The binder covers a patch of loops and helix on a bacterial thioredoxin-like fold domain-containing protein, where hydrophobic side chains lie among exposed backbone groups and a few positive charges. It is a helical minibinder of 87 residues.

Target sequence: MKSVKVFGPGCKRCETTEKMVRDAAAKLGIDVAIEKVTDARSIAIAGVMSTPGLAVDGKLVHAGGLPDEARLEKWLTA

Starting binder: PSLSERLVRMYRRIATRFVRKAGRRLGWSEELVNRYIEIAVRAFARSVKRNGLTDLENVAGSLEDFARELDKKGSLEEYLEYLAALQ

A model of the two together, with the target as the first chain:
Amino acid sequence: MKSVKVFGPGCKRCETTEKMVRDAAAKLGIDVAIEKVTDARSIAIAGVMSTPGLAVDGKLVHAGGLPDEARLEKWLTA
Amino acid sequence: PSLSERLVRMYRRIATRFVRKAGRRLGWSEELVNRYIEIAVRAFARSVKRNGLTDLENVAGSLEDFARELDKKGSLEEYLEYLAALQ
């Protein structure tokens, strides 16, 4: 099971990113645990300088704008 | 200039605009405004080097959206203070 954190202060792109993760996981047939991280302190501590930020299994893999769908699938299956 | 230098310059422009806007609203001195800008820019430059944030090119416009959302929530000062503390 993959652990996914979606960082952002609650923007539309952050909501879209969460949906993309769920959709990709469903397509790939894998279980994911998704946590939304919205507070400024946690975003800064994680080193997220642009949102949406995305961490998979504790590693920041994406920060800023919607992720590419193919790359998202790669991160979920790594 | 390199891609990373171009991203850092873009970040500086956006950070300058939003930190100055917050400073006018909150009564920050020019010295404090400049300090916050430099802290944010240095943190961004280090993040690019350390993490290889290669996707920043694909989402340059999102830097502006992030700054705007933090400013709207009144969280920009808190974010900058935590960045300063992580130096």

Nothing here was measured: every structure and outcome is a computed prediction.

At the start, the binder's second, third and fourth helices all met at target Met49. The third also reached target Pro9, Cys11 and Arg13, while the fourth lay along the target helix from Ala40 to Ala44. Each variant was made from the best binder so far, called the template, and compared with it.

The first variant was Phe66→Lys/Glu69→Ser/Lys73→Ile, all in the third helix. Phe66 had nestled among target Pro9, Ile43, Met49, Ser50 and Thr51, Glu69 had met Pro9 and Cys11, and Lys73 had grazed Pro9 and Thr38. The edits greatly weakened predicted affinity, and the binder could not be placed reliably. A charge in Phe66's largely nonpolar niche is a plausible cause, though no edit was tested alone.

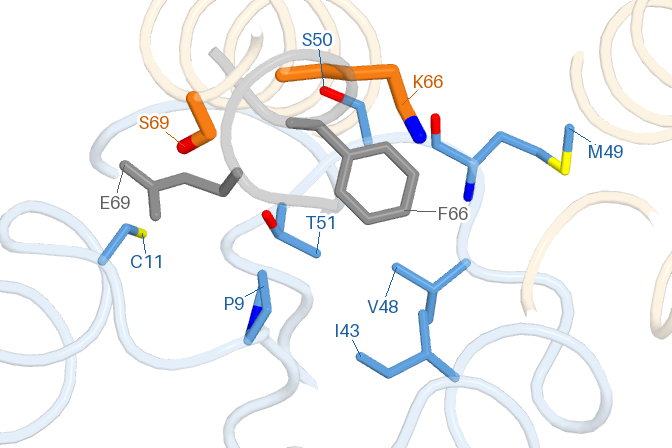
Phe66→Lys/Glu69→Ser on the template's pose near target Pro9, Cys11 and Met49, with old side chains gray, new ones orange and target residues blue. Here and below, any dashes link polar atoms that lie close in one sampled model; only those that persist from model to model count as bonds in the text.

Lys72→Glu reversed a charge on the third helix, at a position with no lasting target contact. The modelled binder appeared to hold about as tightly, and the template was kept. Glu72 also stayed clear of the target, which probably explains the indifference.

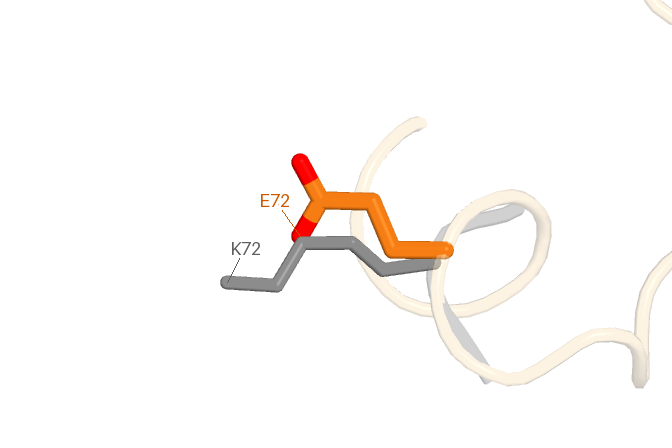
Lys72→Glu, with no target residue near enough to draw.

Tyr79→Ile changed a fourth-helix residue that rested on target Ile43 and Ala44 and hydrogen-bonded to the Val48 backbone. The interface was predicted to become much weaker, with no dependable pose. Isoleucine is hydrophobic too, but it probably lacks the reach and flat face of the ring.

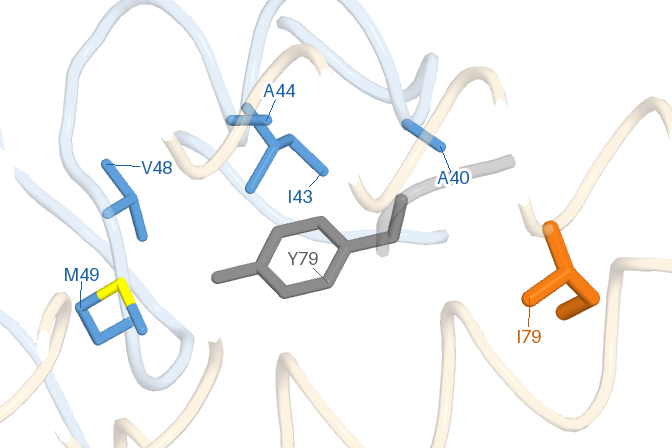
Tyr79→Ile on the template's pose, beside target Ile43, Ala44 and Val48.

In Lys73→His/Tyr82→Phe/Leu86→Met, the old tyrosine had leaned on target Arg41, the lysine had skimmed Pro9 and Thr38, and the leucine had brushed Ala44 and Ile45. The computed verdict was detrimental. No reliable pose emerged, so the contacts cannot explain the loss.

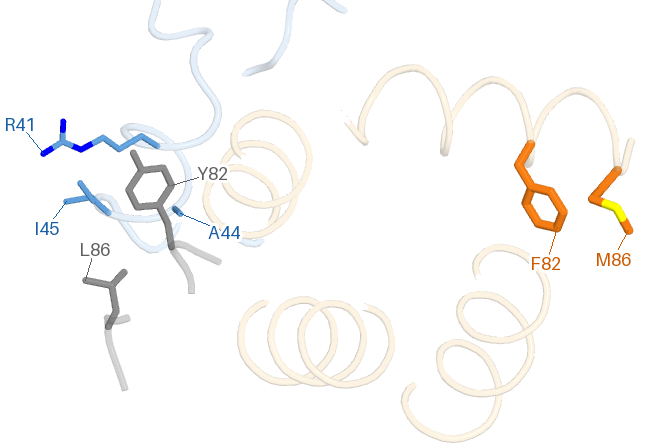
Tyr82→Phe/Leu86→Met on the template's pose, by target Arg41, Ala44 and Ile45.

Leu63→Ser/Tyr79→Ile replaced a third-helix leucine touching target Ser50, along with the tyrosine on target Ile43 and Ala44. Predicted binding was far down, and the binder's placement was uncertain. Tyr79→Ile had done similar harm alone, so this says little about serine at position 63.

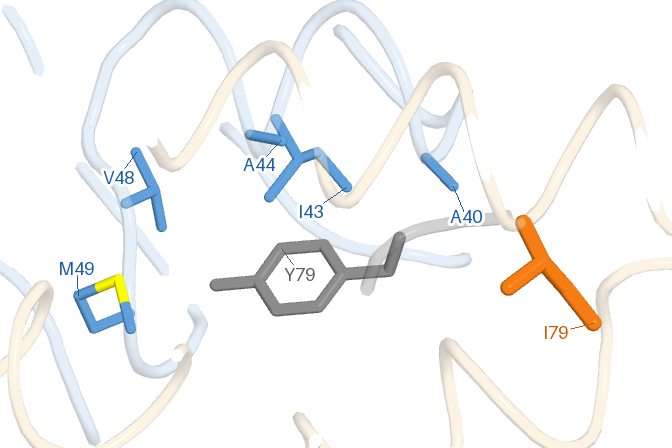
Tyr79→Ile laid onto the template's pose, near target Ile43, Ala44 and Met49.

Next came Tyr11→Met/Ser62→Leu. Tyr11, on the first helix, had just reached target Met49, while Ser62 had sat against target Gly64 and hydrogen-bonded to the Gly65 backbone. Incorporating the pair reduced expected affinity and left the pose unresolved. A leucine side chain cannot make serine's bond and may crowd the loop, though either edit could be responsible.

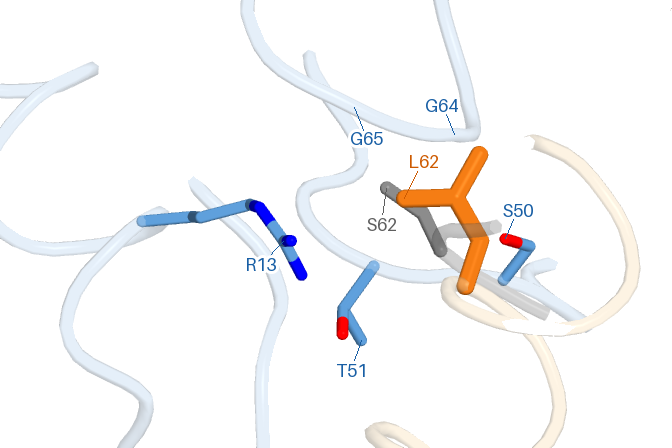
Ser62→Leu near target Arg13, Gly64 and Gly65.

Ala43→Gly/Asp65→Glu trimmed a second-helix alanine touching target Met49 and lengthened a third-helix acid salt-bridged to target Arg13. The pair improved predicted affinity and became the template. Glu65 kept the salt bridge, met target Cys11 and hydrogen-bonded to the Lys12 backbone, presumably through its extra reach. Gly43 only grazed Met49, perhaps making room for a new bond from binder Tyr11 to that residue's backbone. Either change could account for the gain.

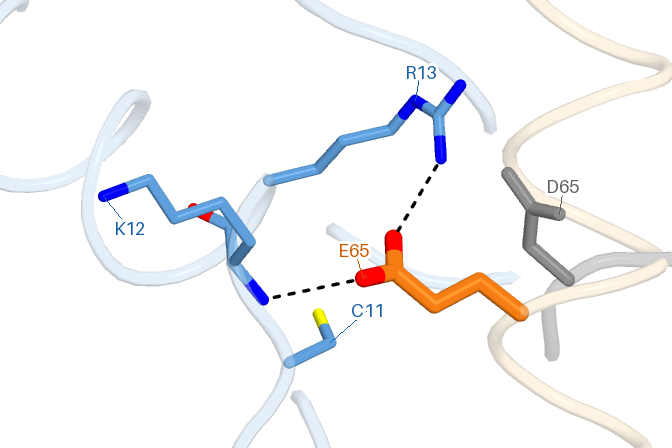
Asp65→Glu beside target Cys11, Lys12 and Arg13.

Gly43→Asn/Ser62→Asn enlarged the glycine near target Met49 and the serine now bonded to target Arg13 and the Gly65 backbone. In the model, the binder appeared to bind less tightly. Asn43 touched Met49, and Asn62 met Arg13, Gly64 and Gly65 without the backbone bond. Binder Tyr11 and Asn58 also lost their bonds to the target backbone, suggesting that the added bulk disturbed a close fit.

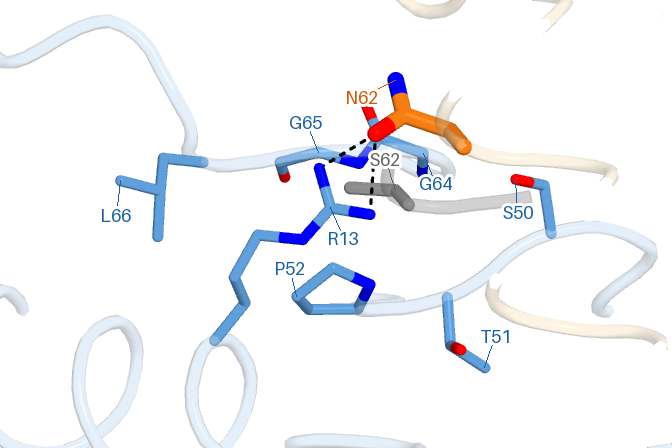
Ser62→Asn among target Arg13, Gly64, Gly65 and Leu66.

Ser62→Glu/Tyr79→Leu altered the same serine and the tyrosine lying on target Ile43 and Ala44. The computed interface became far weaker, with no trustworthy pose. Leucine, like isoleucine, may be a poor stand-in for the ring, and glutamate may be too large for the serine's site.

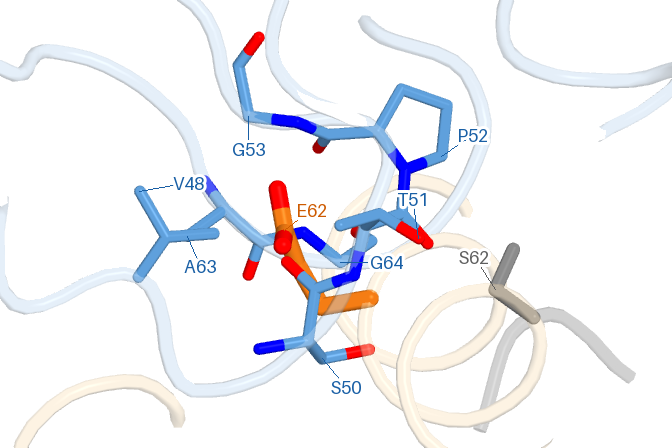
Ser62→Glu on the template's pose, near target Ser50, Thr51, Pro52 and Gly64.

Tyr11→Leu/Phe66→Asn/Glu78→Phe spanned three helices. Tyr11 had bonded to the target's Met49 backbone, Phe66 had filled the niche between Pro9 and Met49, and Glu78 had brushed Ala40 and Arg41. The predicted verdict was strongly detrimental, and the binder found no settled position. A small polar amide probably fills that niche badly, although the other edits may have contributed.

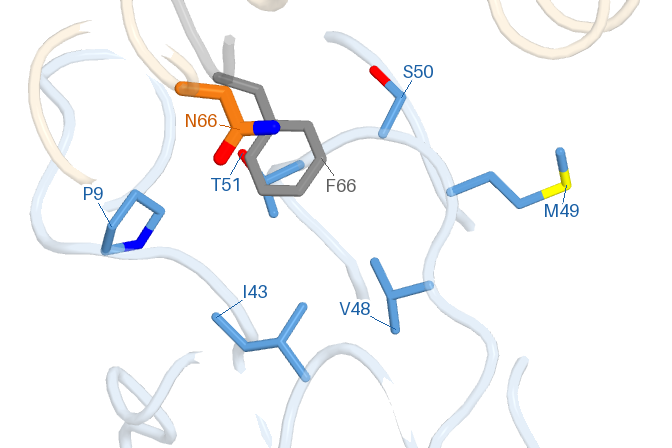
Phe66→Asn among target Pro9, Ile43, Met49 and Thr51.

Leu63→Thr changed only the leucine resting against target Ser50. Predicted binding was sharply up, and this became the template. Thr63 hydrogen-bonded to Ser50, binder Ser62 switched a bond from target Arg13 to Ser50, and binder Tyr11 settled against target Met49. A compact hydroxyl-bearing residue probably suits this spot because it gives the target's serine a polar partner.

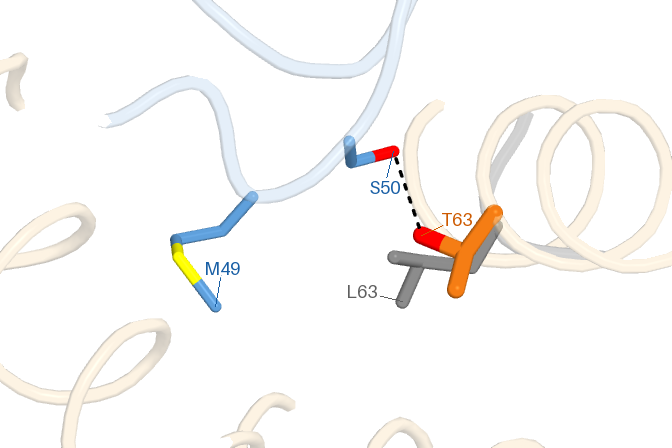
Leu63→Thr next to target Met49 and Ser50.

In Asn51→Phe/Ala67→Phe/Glu69→Val, the second-helix asparagine had bonded through its backbone to target Arg71, the alanine had no regular contact, and the glutamate had covered target Pro9 and Cys11. Incorporating the three boosted predicted affinity, and all were carried forward. Phe51 kept the backbone bond and spread over the target strand from Leu60 to Ala63, while binder Arg50 bonded to the Leu60 backbone. Val69 kept the glutamate's partners, and Phe67 stayed off the target. The newly covered strand is a likely reason, though Phe51 was not tested alone.

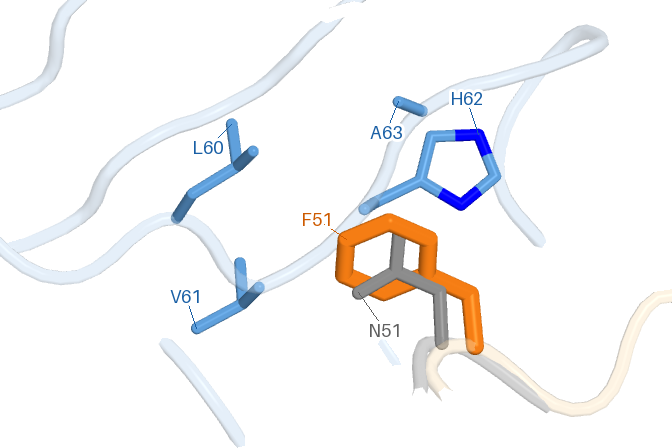
Asn51→Phe beside target Leu60, Val61, His62 and Ala63.

Glu65→Leu/Phe66→Tyr/Ser75→Tyr replaced the acid holding target Cys11, Lys12 and Arg13, the ring in the central niche, and a serine just reaching target Ala40. The set weakened predicted affinity. Tyr66 kept the ring's contacts and Tyr75 rested on Ala40, but Leu65 gave up the salt bridge and the bonds to the Lys12 and Arg13 backbone. Losing that polar anchor, or burying Tyr66's hydroxyl, could explain the drop.

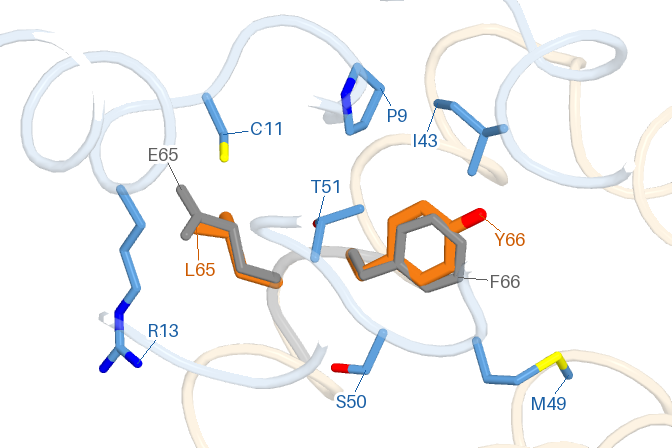
Glu65→Leu/Phe66→Tyr near target Pro9, Cys11, Arg13 and Met49.

With Ser62→Met/Phe66→Ser/Leu83→Trp, the edits fell on the serine bonded to target Gly65, the central ring, and a leucine touching target Ala44 and Met49. The modelled binder appeared to bind far less tightly. Met62 reached target Cys11, Arg13, Thr51, Pro52 and Gly65, but Ser66 only hydrogen-bonded to Thr51, and Trp83 retained just Met49. Binder Tyr11 and Phe44 both let go of Met49, so the new contacts probably could not offset a disrupted hydrophobic center.

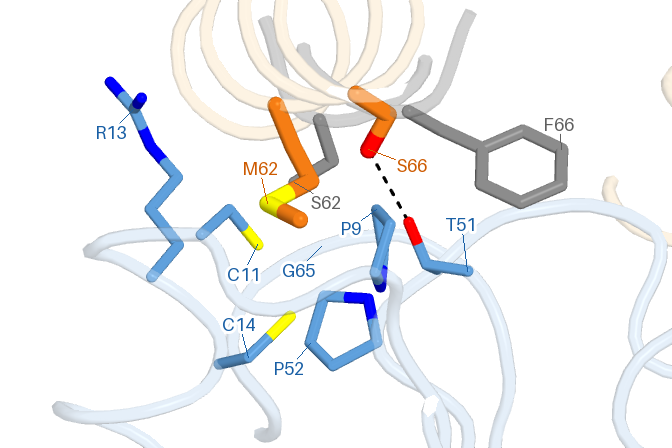
Ser62→Met/Phe66→Ser near target Pro9, Cys11, Arg13 and Thr51.

Gly43→Met/Gly52→Asn gave side chains to two glycines, one grazing target Met49 and the other, in a loop, grazing target Arg71. The predicted interface became neither clearly stronger nor weaker, and the template stood. Met43 lay against Met49, while Asn52 remained marginal. Extra contact may add little around an already well-covered methionine.

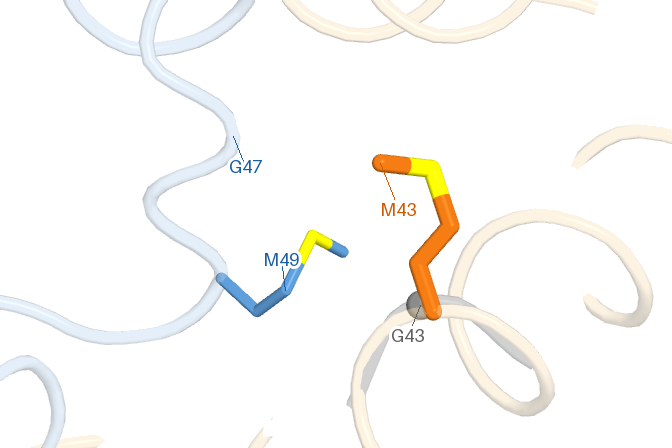
Gly43→Met beside target Gly47 and Met49.

Val69→Ser/Tyr79→Phe/Tyr82→Thr changed the valine on target Pro9 and Cys11, the tyrosine on Ile43 and Ala44, and the tyrosine on Arg41. The computed verdict was roughly inconsequential, and the template was retained. Ser69 kept Pro9, and Thr82 touched Arg41 and Ala44. Phe79 lost the bond to target Val48 but covered Ile43, Ala44 and Met49, which suggests that the ring matters more than its hydroxyl.

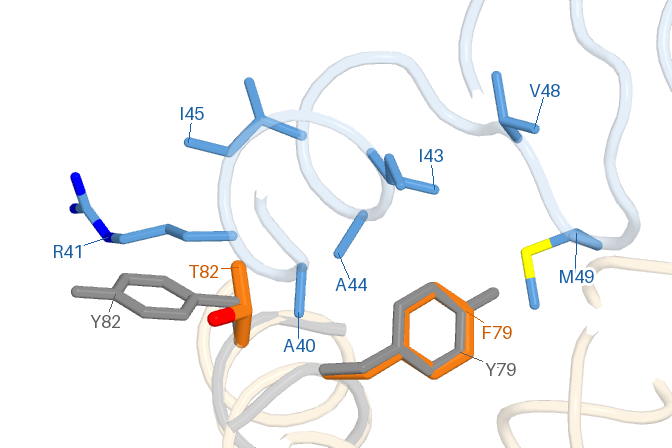
Tyr79→Phe/Tyr82→Thr by target Arg41, Ile43, Ala44 and Met49.

The best design overall carried Ala43→Gly/Asn51→Phe/Leu63→Thr/Asp65→Glu/Ala67→Phe/Glu69→Val. It was predicted to bind far better than the start, with a confidently modelled interface.

Final binder: PSLSERLVRMYRRIATRFVRKAGRRLGWSEELVNRYIEIAVRGFARSVKRFGLTDLENVAGSTEEFFRVLDKKGSLEEYLEYLAALQ

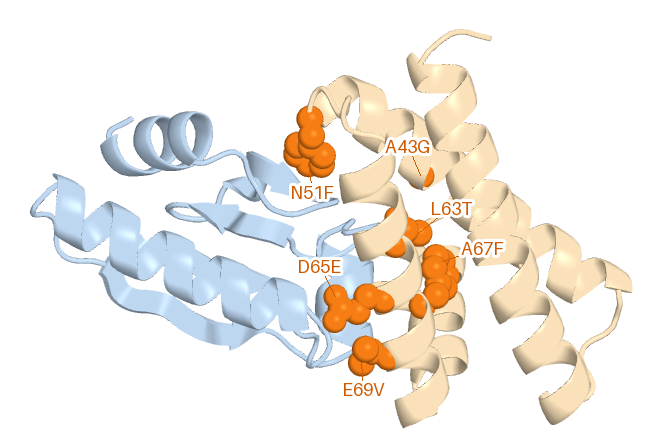
The whole final complex, with the target pale blue, the binder pale orange and side chains that differ from the start as orange spheres.

For this target, the predictions favor a hydrophobic center ringed by well-placed polar contacts. The center calls for phenylalanine at binder position 66 and an aromatic ring at 79, with binder Tyr11, Phe44 and Leu83 helping to enclose target Met49. Around it, the clearest preference is for threonine at 63, paired with target Ser50. Combined edits also point to glutamate at 65 for target Lys12 and Arg13, a small serine at 62 for the Gly65 backbone, and phenylalanine at 51 over the target's strand.

Binder positions 43, 69 and 72 look more forgiving. The predictions argue against a branched aliphatic residue at 79, and every variant that enlarged Ser62 or replaced Phe66 also fared worse, although those edits always came with others.